# Nanobody design against a TACK group HTH-type transcriptional regulator

The surface this nanobody covers centers on a short, exposed β-strand of an HTH-type transcriptional regulator from the TACK group of archaea. It extends to neighboring helices and to a long loop near the target's N-terminus. Nothing here comes from a binding measurement: every structure and every effect is a prediction.

Target sequence: MQSQSSIEEGKNIKKPQKAGIFEENGVLYVNGDEYIIRVTSALANSTRLFILKYIKEHESDVGEIADLIKQSKANASAQIKKLEEAGLIRTTYKPGQRGVKKITVSNVKQIVINLE

Starting nanobody: EVQLAESGGGLVEPGGSLRLSCAASGRLNSNIDVGWGRQAPGKQRELVATIDGRGITKYVDSVKGRFTISRDNAKNTVYLQMNSLKPEDTAVYYCNALEHLSPGILRRSWGQGTQVTVSS

Backbone model:
Amino acid sequence: MQSQSSIEEGKNIKKPQKAGIFEENGVLYVNGDEYIIRVTSALANSTRLFILKYIKEHESDVGEIADLIKQSKANASAQIKKLEEAGLIRTTYKPGQRGVKKITVSNVKQIVINLE
Amino acid sequence: EVQLAESGGGLVEPGGSLRLSCAASGRLNSNIDVGWGRQAPGKQRELVATIDGRGITKYVDSVKGRFTISRDNAKNTVYLQMNSLKPEDTAVYYCNALEHLSPGILRRSWGQGTQVTVSS
């Protein structure tokens, strides 16, 4: 017997999407109360919003961000972590000759929050 | 970011078969669900088959029994065997990957697509 768990064609258009944070083509779709709170809380801070907007134009490491916002590396790392846990940024490694450099990037252009 | 490249599309007669392949640029592991979608002219793109990291498959009703999705993680490849093809199956077929980046955070990527035409 084939496994016939199905993908519903056009069915359940009104059914809520699965809870989570879902990125596609630069759009961040946010479903479910806990994820909505996580994303909105991450954005509800002028420093984190500034960081997010800055790294969209400038791939940056923690040290550069700490200098930019005039805070310690520990504080900058905490801000970055909150943004990352919300799916608003991600960290990656830059290929380099002197070893690994952990940088922050963001491709998120739009956030869509589903309240149902 | 996973990059995906489809192949195997073409022109086929009704009742015929085609096998689509999708090569992934990164390692396909248990944290990546993969699948196929299609978009017919004038219609919205729809998922037609998925296979998750545990190997659980799902199909839309219109292809059940005719299409079979499989994955070979060692070769970083996803396949779609399409049998008993109908004119209604004519579409651009897209491979996709759904990455589980962290708990509750997901990212979907699509390939460029491969044309499947079932001539009437």

Residues are numbered sequentially along each chain, without an antibody scheme. In the starting model, binder CDR3 residues 104–108 run alongside the target strand G20–E24 and form backbone hydrogen bonds with it. CDR2 and nearby framework residues meet target S5–E9. Each mutant is built on and compared with the best design so far, called the reference. Substitutions always refer to the binder.

## 1. R107K

In CDR3, R107 rests against target E23 and lies near the like-charged target R90. The calculation favors lysine, and this mutant becomes the reference. K107 keeps the packing and adds a salt bridge to E23, while binder W110 gains contact with target E24. The new ion pair may explain the gain, since R90 remains close.

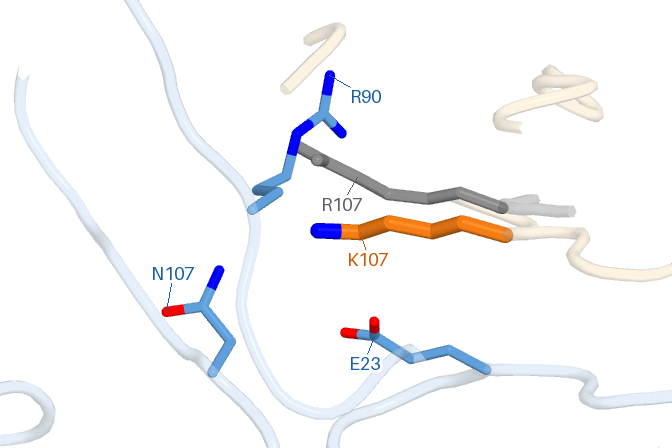
R107K with target E23 and R90; in close-ups the old side chain is gray, the new one orange and target residues blue. Dashes in these pictures mark polar contacts in a single prediction; the text counts only contacts that most of the models share.

## 2. Y59W

CDR2 residue Y59 hydrogen-bonds to target I7, backbone to backbone. With tryptophan the modelled interface is about as good, so the reference stays. W59 retains that bond and adds contacts with target Q4 and S5, but binder L47, S62 and K64 lose contacts with the same loop. Gains and losses appear to cancel.

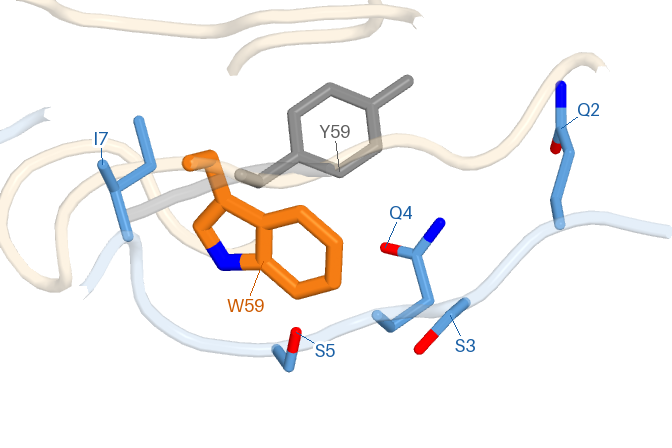
Y59W beside target Q4, S5 and I7.

## 3. I105L

I105, in CDR3, sits against target I21 and G87. Leucine is disfavored by the calculation, which finds no reliable placement for the binder. The two side chains are equally large and similarly hydrophobic, so shape probably matters: isoleucine's β-branch may suit both this niche and an extended backbone.

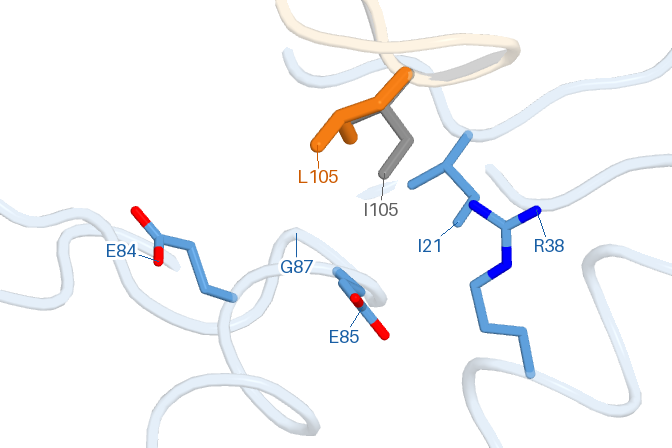
I105L among target I21, E85 and G87.

## 4. I105P/L106I

Alongside I105 and its contacts with target I21 and G87, L106 touches target F22 and pairs with the backbone of I21 and E23. The modelled interface deteriorates sharply, and no dependable binding mode emerges. Proline is a plausible cause because it distorts strands, but the two substitutions are not separated here.

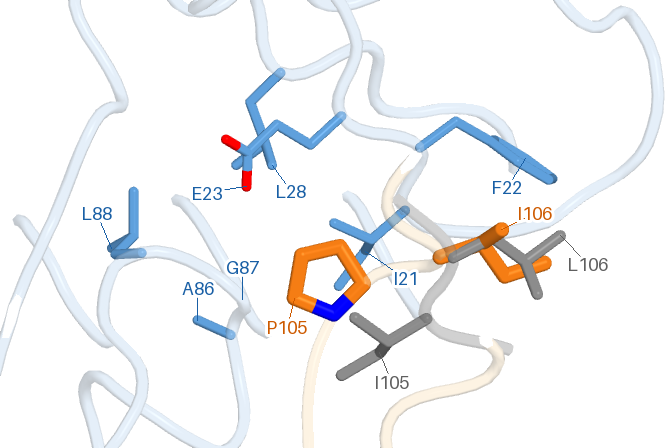
I105P/L106I laid onto the earlier design's pose, with target I21, F22, E23 and G87.

## 5. G104F

G104 in CDR3 makes a backbone hydrogen bond with target I21. The calculation is essentially indifferent to phenylalanine, and glycine is retained. F104 preserves the bond and lays its ring against target Y35. There seems to be room for a large side chain, though filling it brings no clear benefit.

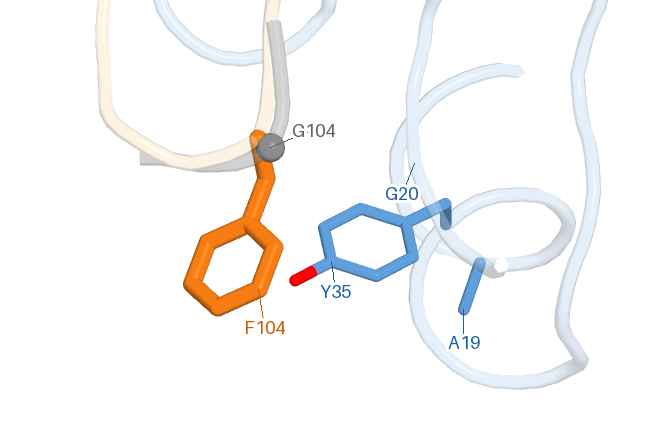
G104F near target A19, G20 and Y35.

## 6. P103W/L106Y

P103 only grazes target Y35 and R38, while L106 contacts F22 and pairs with the strand. The modelled interface improves, and both substitutions enter the reference. Y106 keeps the leucine's interactions and also reaches target K18. W103 makes only faint contact with target E34, Y35 and R38, and binder K107 loses its packing against E23. A ring spanning K18 and F22 is an attractive explanation, but neither substitution can be credited alone.

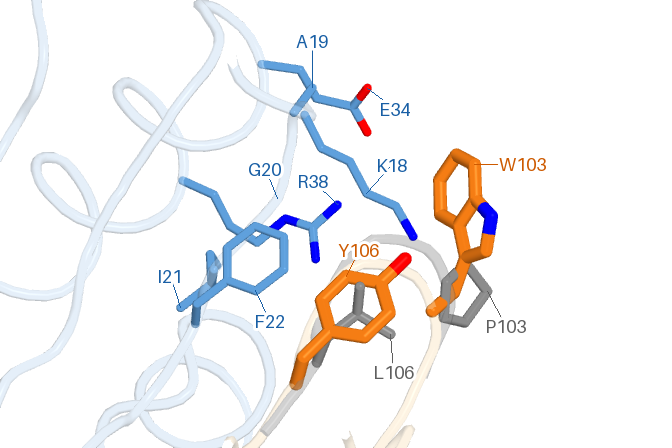
P103W/L106Y with target K18, F22, E34 and R38.

## 7. K107R

K107 forms a salt bridge with target E23. Restoring arginine makes no appreciable difference, and lysine stays. R107 now forms the salt bridge too, although it brings positive charge near target R90. Lysine's earlier advantage therefore seems to depend on context, with either residue serving when it pairs with E23.

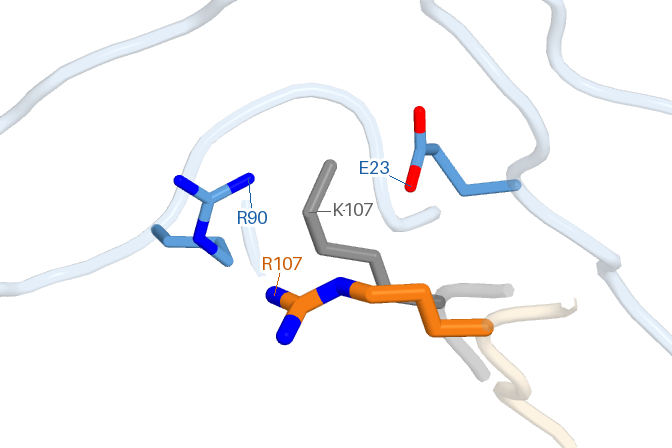
K107R with target E23 and R90.

## 8. G104V

G104 contributes its backbone bond to target I21. Valine is strongly disfavored, leaving the binder without a trustworthy position on the target. Size alone cannot be the reason, since phenylalanine is tolerated. Branching next to the backbone may crowd the site or prevent the conformation CDR3 needs.

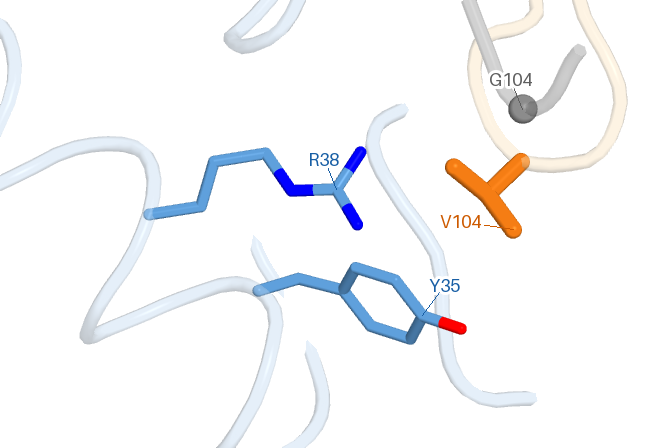
G104V near target Y35 and R38.

## 9. S102A

S102, in CDR3, has no persistent contact with the target. Alanine is favored by the calculation and is carried forward. A102 makes no lasting contact either, but its neighbor W103 now lies against target E84 and E85. The effect is probably indirect, with removal of the hydroxyl letting the loop settle against that helix.

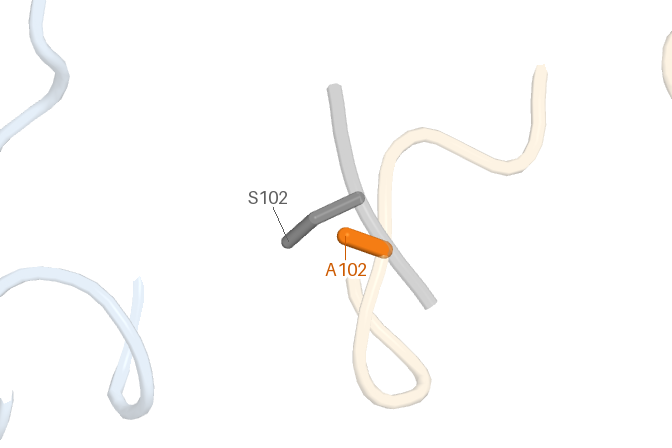
S102A, with no target residue close enough to be drawn.

## 10. K58Q

K58 in CDR2 lies against target S5 and I7. With glutamine, the modelled interface deteriorates. The binder shifts and Q58 merely brushes target K15; binder D61 picks up target K11, while binder W110 loses target I13. Lysine's long aliphatic stem may help hold the N-terminal loop in place.

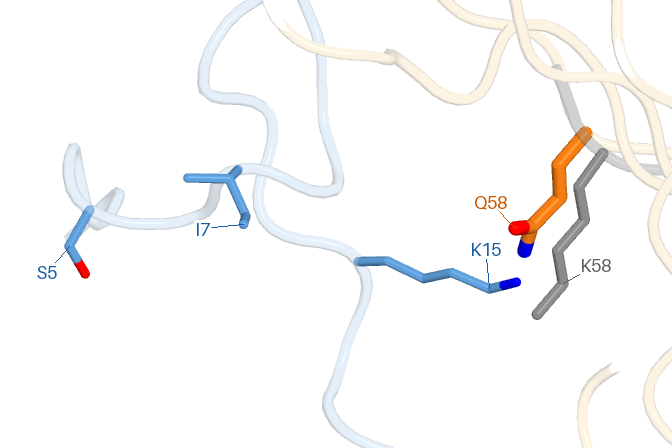
K58Q with target S5, I7 and K15.

## 11. D33K/Y59R

CDR1 residue D33 forms a salt bridge with target K18, and Y59 bonds to the backbone of target I7. The calculation strongly disfavors this pair. The binder moves, K33 finds no stable partner and R59 scarcely reaches I7. Binder W103 loses E84 and E85, and Y106 loses K18. Reversing the charge opposite K18 is likely costly, though R59 may share the blame.

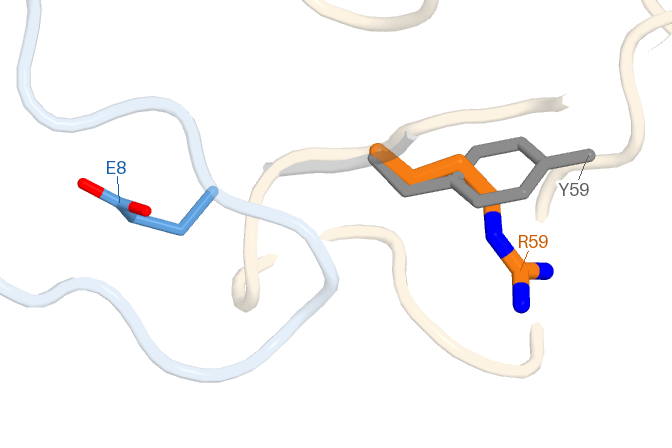
Y59R near target E8, with the old binder laid onto the new pose.

## 12. L98Y/Y106F

CDR3 residues L98 and Y106 both contact target F22, and Y106 also covers K18 and pairs with the strand. This mutant is disfavored. F106 keeps the tyrosine's contacts, whereas Y98 has little contact with F22. Elsewhere, binder E1 hydrogen-bonds to target N107 and binder K107 nears target R90. Poorer packing at 98 could be responsible, but a role for the missing hydroxyl at 106 cannot be excluded.

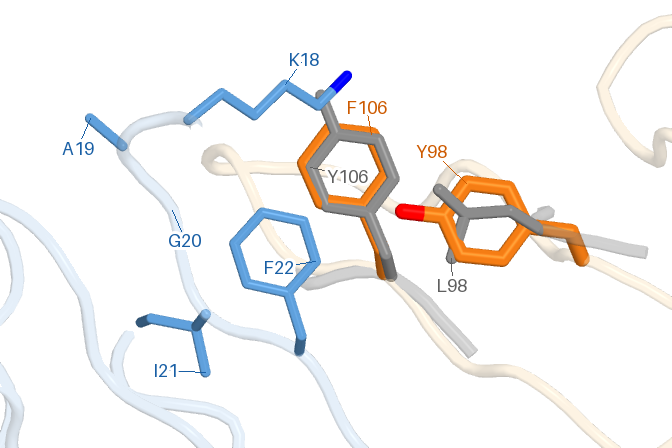
L98Y/Y106F with target K18 and F22.

## 13. G104Y/Y106W

G104 and Y106 both pair with the target strand, and the Y106 ring rests on K18 and F22. Enlarging both makes the modelled interface deteriorate. Y104 contacts target I21, Y35 and R38 and hydrogen-bonds to R38 and the E85 backbone, while W106 spreads over G20 and I21 as well. However, binder W103 moves toward Y35, losing its backbone bond to R38 and its contacts with E84 and E85. That displacement may outweigh the added contacts, and it cannot be assigned to either substitution.

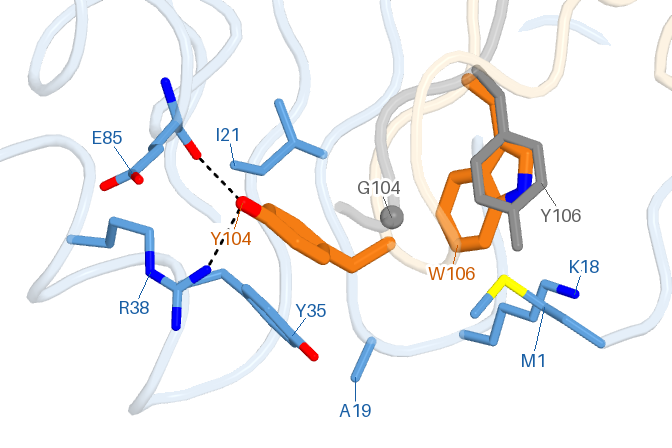
G104Y/Y106W with target K18, I21, Y35, R38 and E85.

## 14. Y106R

Y106 spans target K18 and F22 while its backbone pairs with I21 and E23. The calculation disfavors arginine. R106 keeps the pairing and the F22 contact but loses K18, and a new salt bridge from binder E99 to target R90 does not make up the difference. A positive side chain is probably a poor neighbor for that lysine.

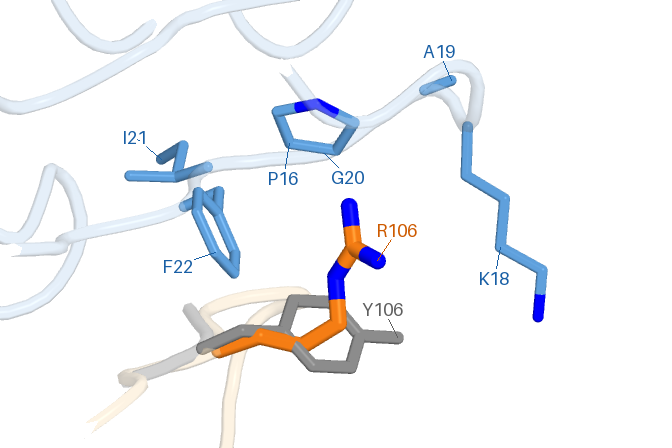
Y106R beside target K18 and F22.

## 15. I105S/R108T

I105 nestles among target I21, E85 and G87. R108, also in CDR3, bonds to the backbone of target E23 and leans on E24. The modelled interface deteriorates severely, and the calculation settles on no convincing complex. Losing the hydrophobic side chain at 105 would fit that position's earlier sensitivity, but the effect of T108 alone is unknown.

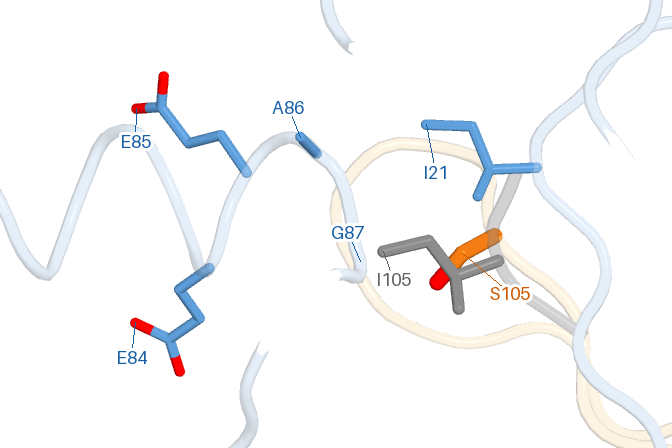
I105S with target I21, E85 and G87.

## 16. K58V

K58 provides side-chain contact with target S5 and I7. Valine is disfavored. The binder shifts, and V58 keeps no consistent contact with the target. Neither polar glutamine nor short, hydrophobic valine replaces lysine, which suggests that its reach, its charge or both matter.

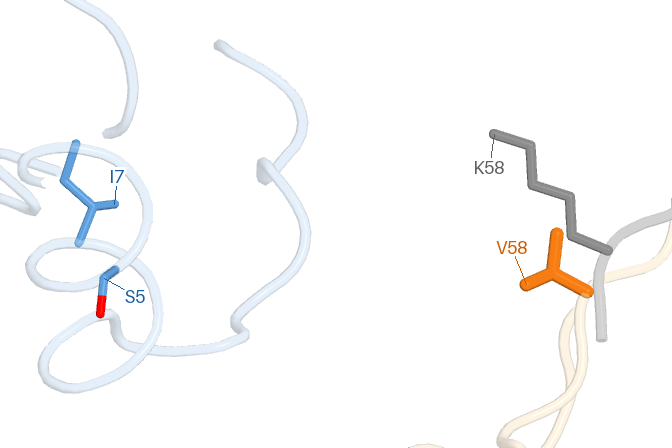
K58V with target S5 and I7.

## 17. Y106P

The Y106 backbone hydrogen-bonds to target I21 and E23, with its ring on K18 and F22. Proline is heavily disfavored, and no credible docking arrangement remains. Lacking an amide hydrogen, proline cannot complete the strand pairing, which probably undoes the center of the interface.

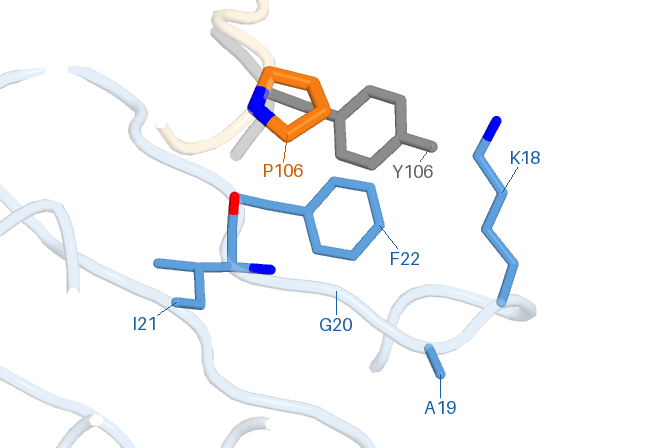
Y106P laid onto the earlier design's pose, with target K18, I21 and F22.

## 18. Y106E

Y106 presents an uncharged ring to target K18 and F22. On changing it to glutamate, the modelled interface deteriorates markedly. E106 nevertheless keeps the strand pairing and the F22 contact, and it forms a salt bridge with K18. Binder E99 pairs with target R90, K107 approaches R90, and I105 loses target E85. These contacts do not readily explain so large a decline, although partly burying a carboxylate beside F22 may be costly.

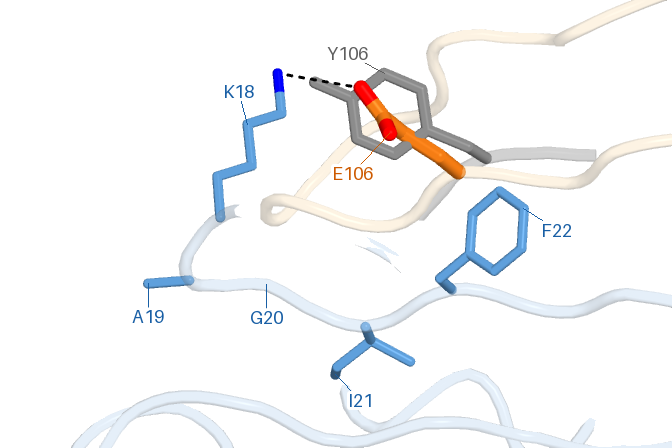
Y106E beside target K18 and F22.

## The final design and what the target wants

The best design overall is mutant 9, carrying S102A/P103W/L106Y/R107K. The calculation favors it over the start by a wide margin, with moderate confidence in the predicted interface.

Final nanobody: EVQLAESGGGLVEPGGSLRLSCAASGRLNSNIDVGWGRQAPGKQRELVATIDGRGITKYVDSVKGRFTISRDNAKNTVYLQMNSLKPEDTAVYYCNALEHLAWGIYKRSWGQGTQVTVSS

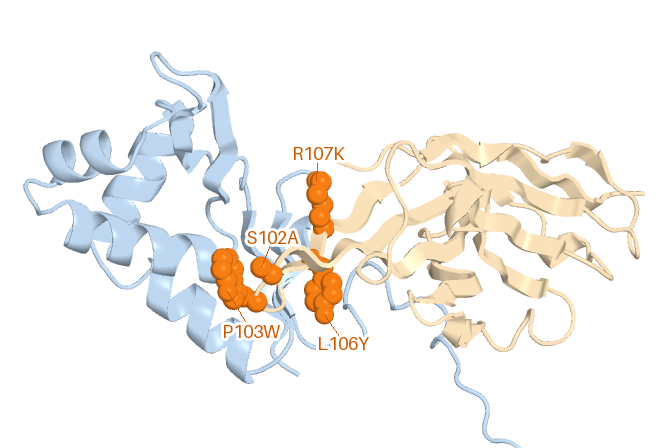
The final complex, with the target pale blue, the binder pale orange and side chains that differ from the start as orange spheres.

The predictions favor a CDR3 whose residues 104, 106 and 108 pair with the backbone of target I21 and E23. Glycine suits 104, where phenylalanine is also tolerated, and isoleucine suits the niche that 105 occupies between target I21, E85 and G87. The best design places an uncharged tyrosine ring at 106 across target K18 and F22, with L98 also against F22. Lysine or arginine at 107 supplies a partner for E23.

Around this core, the models favor alanine at 102, apparently because it lets W103 reach the target helix at E84 and E85. Lysine at 58 and the backbone of 59 hold the N-terminal loop, and the acidic D33 complements target K18.

The predictions argue against proline in the paired strand, valine at 104, replacing I105 even with leucine, either charge at 106, and glutamine or valine at 58. Additional contacts are no guarantee of improvement, particularly when they come at the expense of existing ones.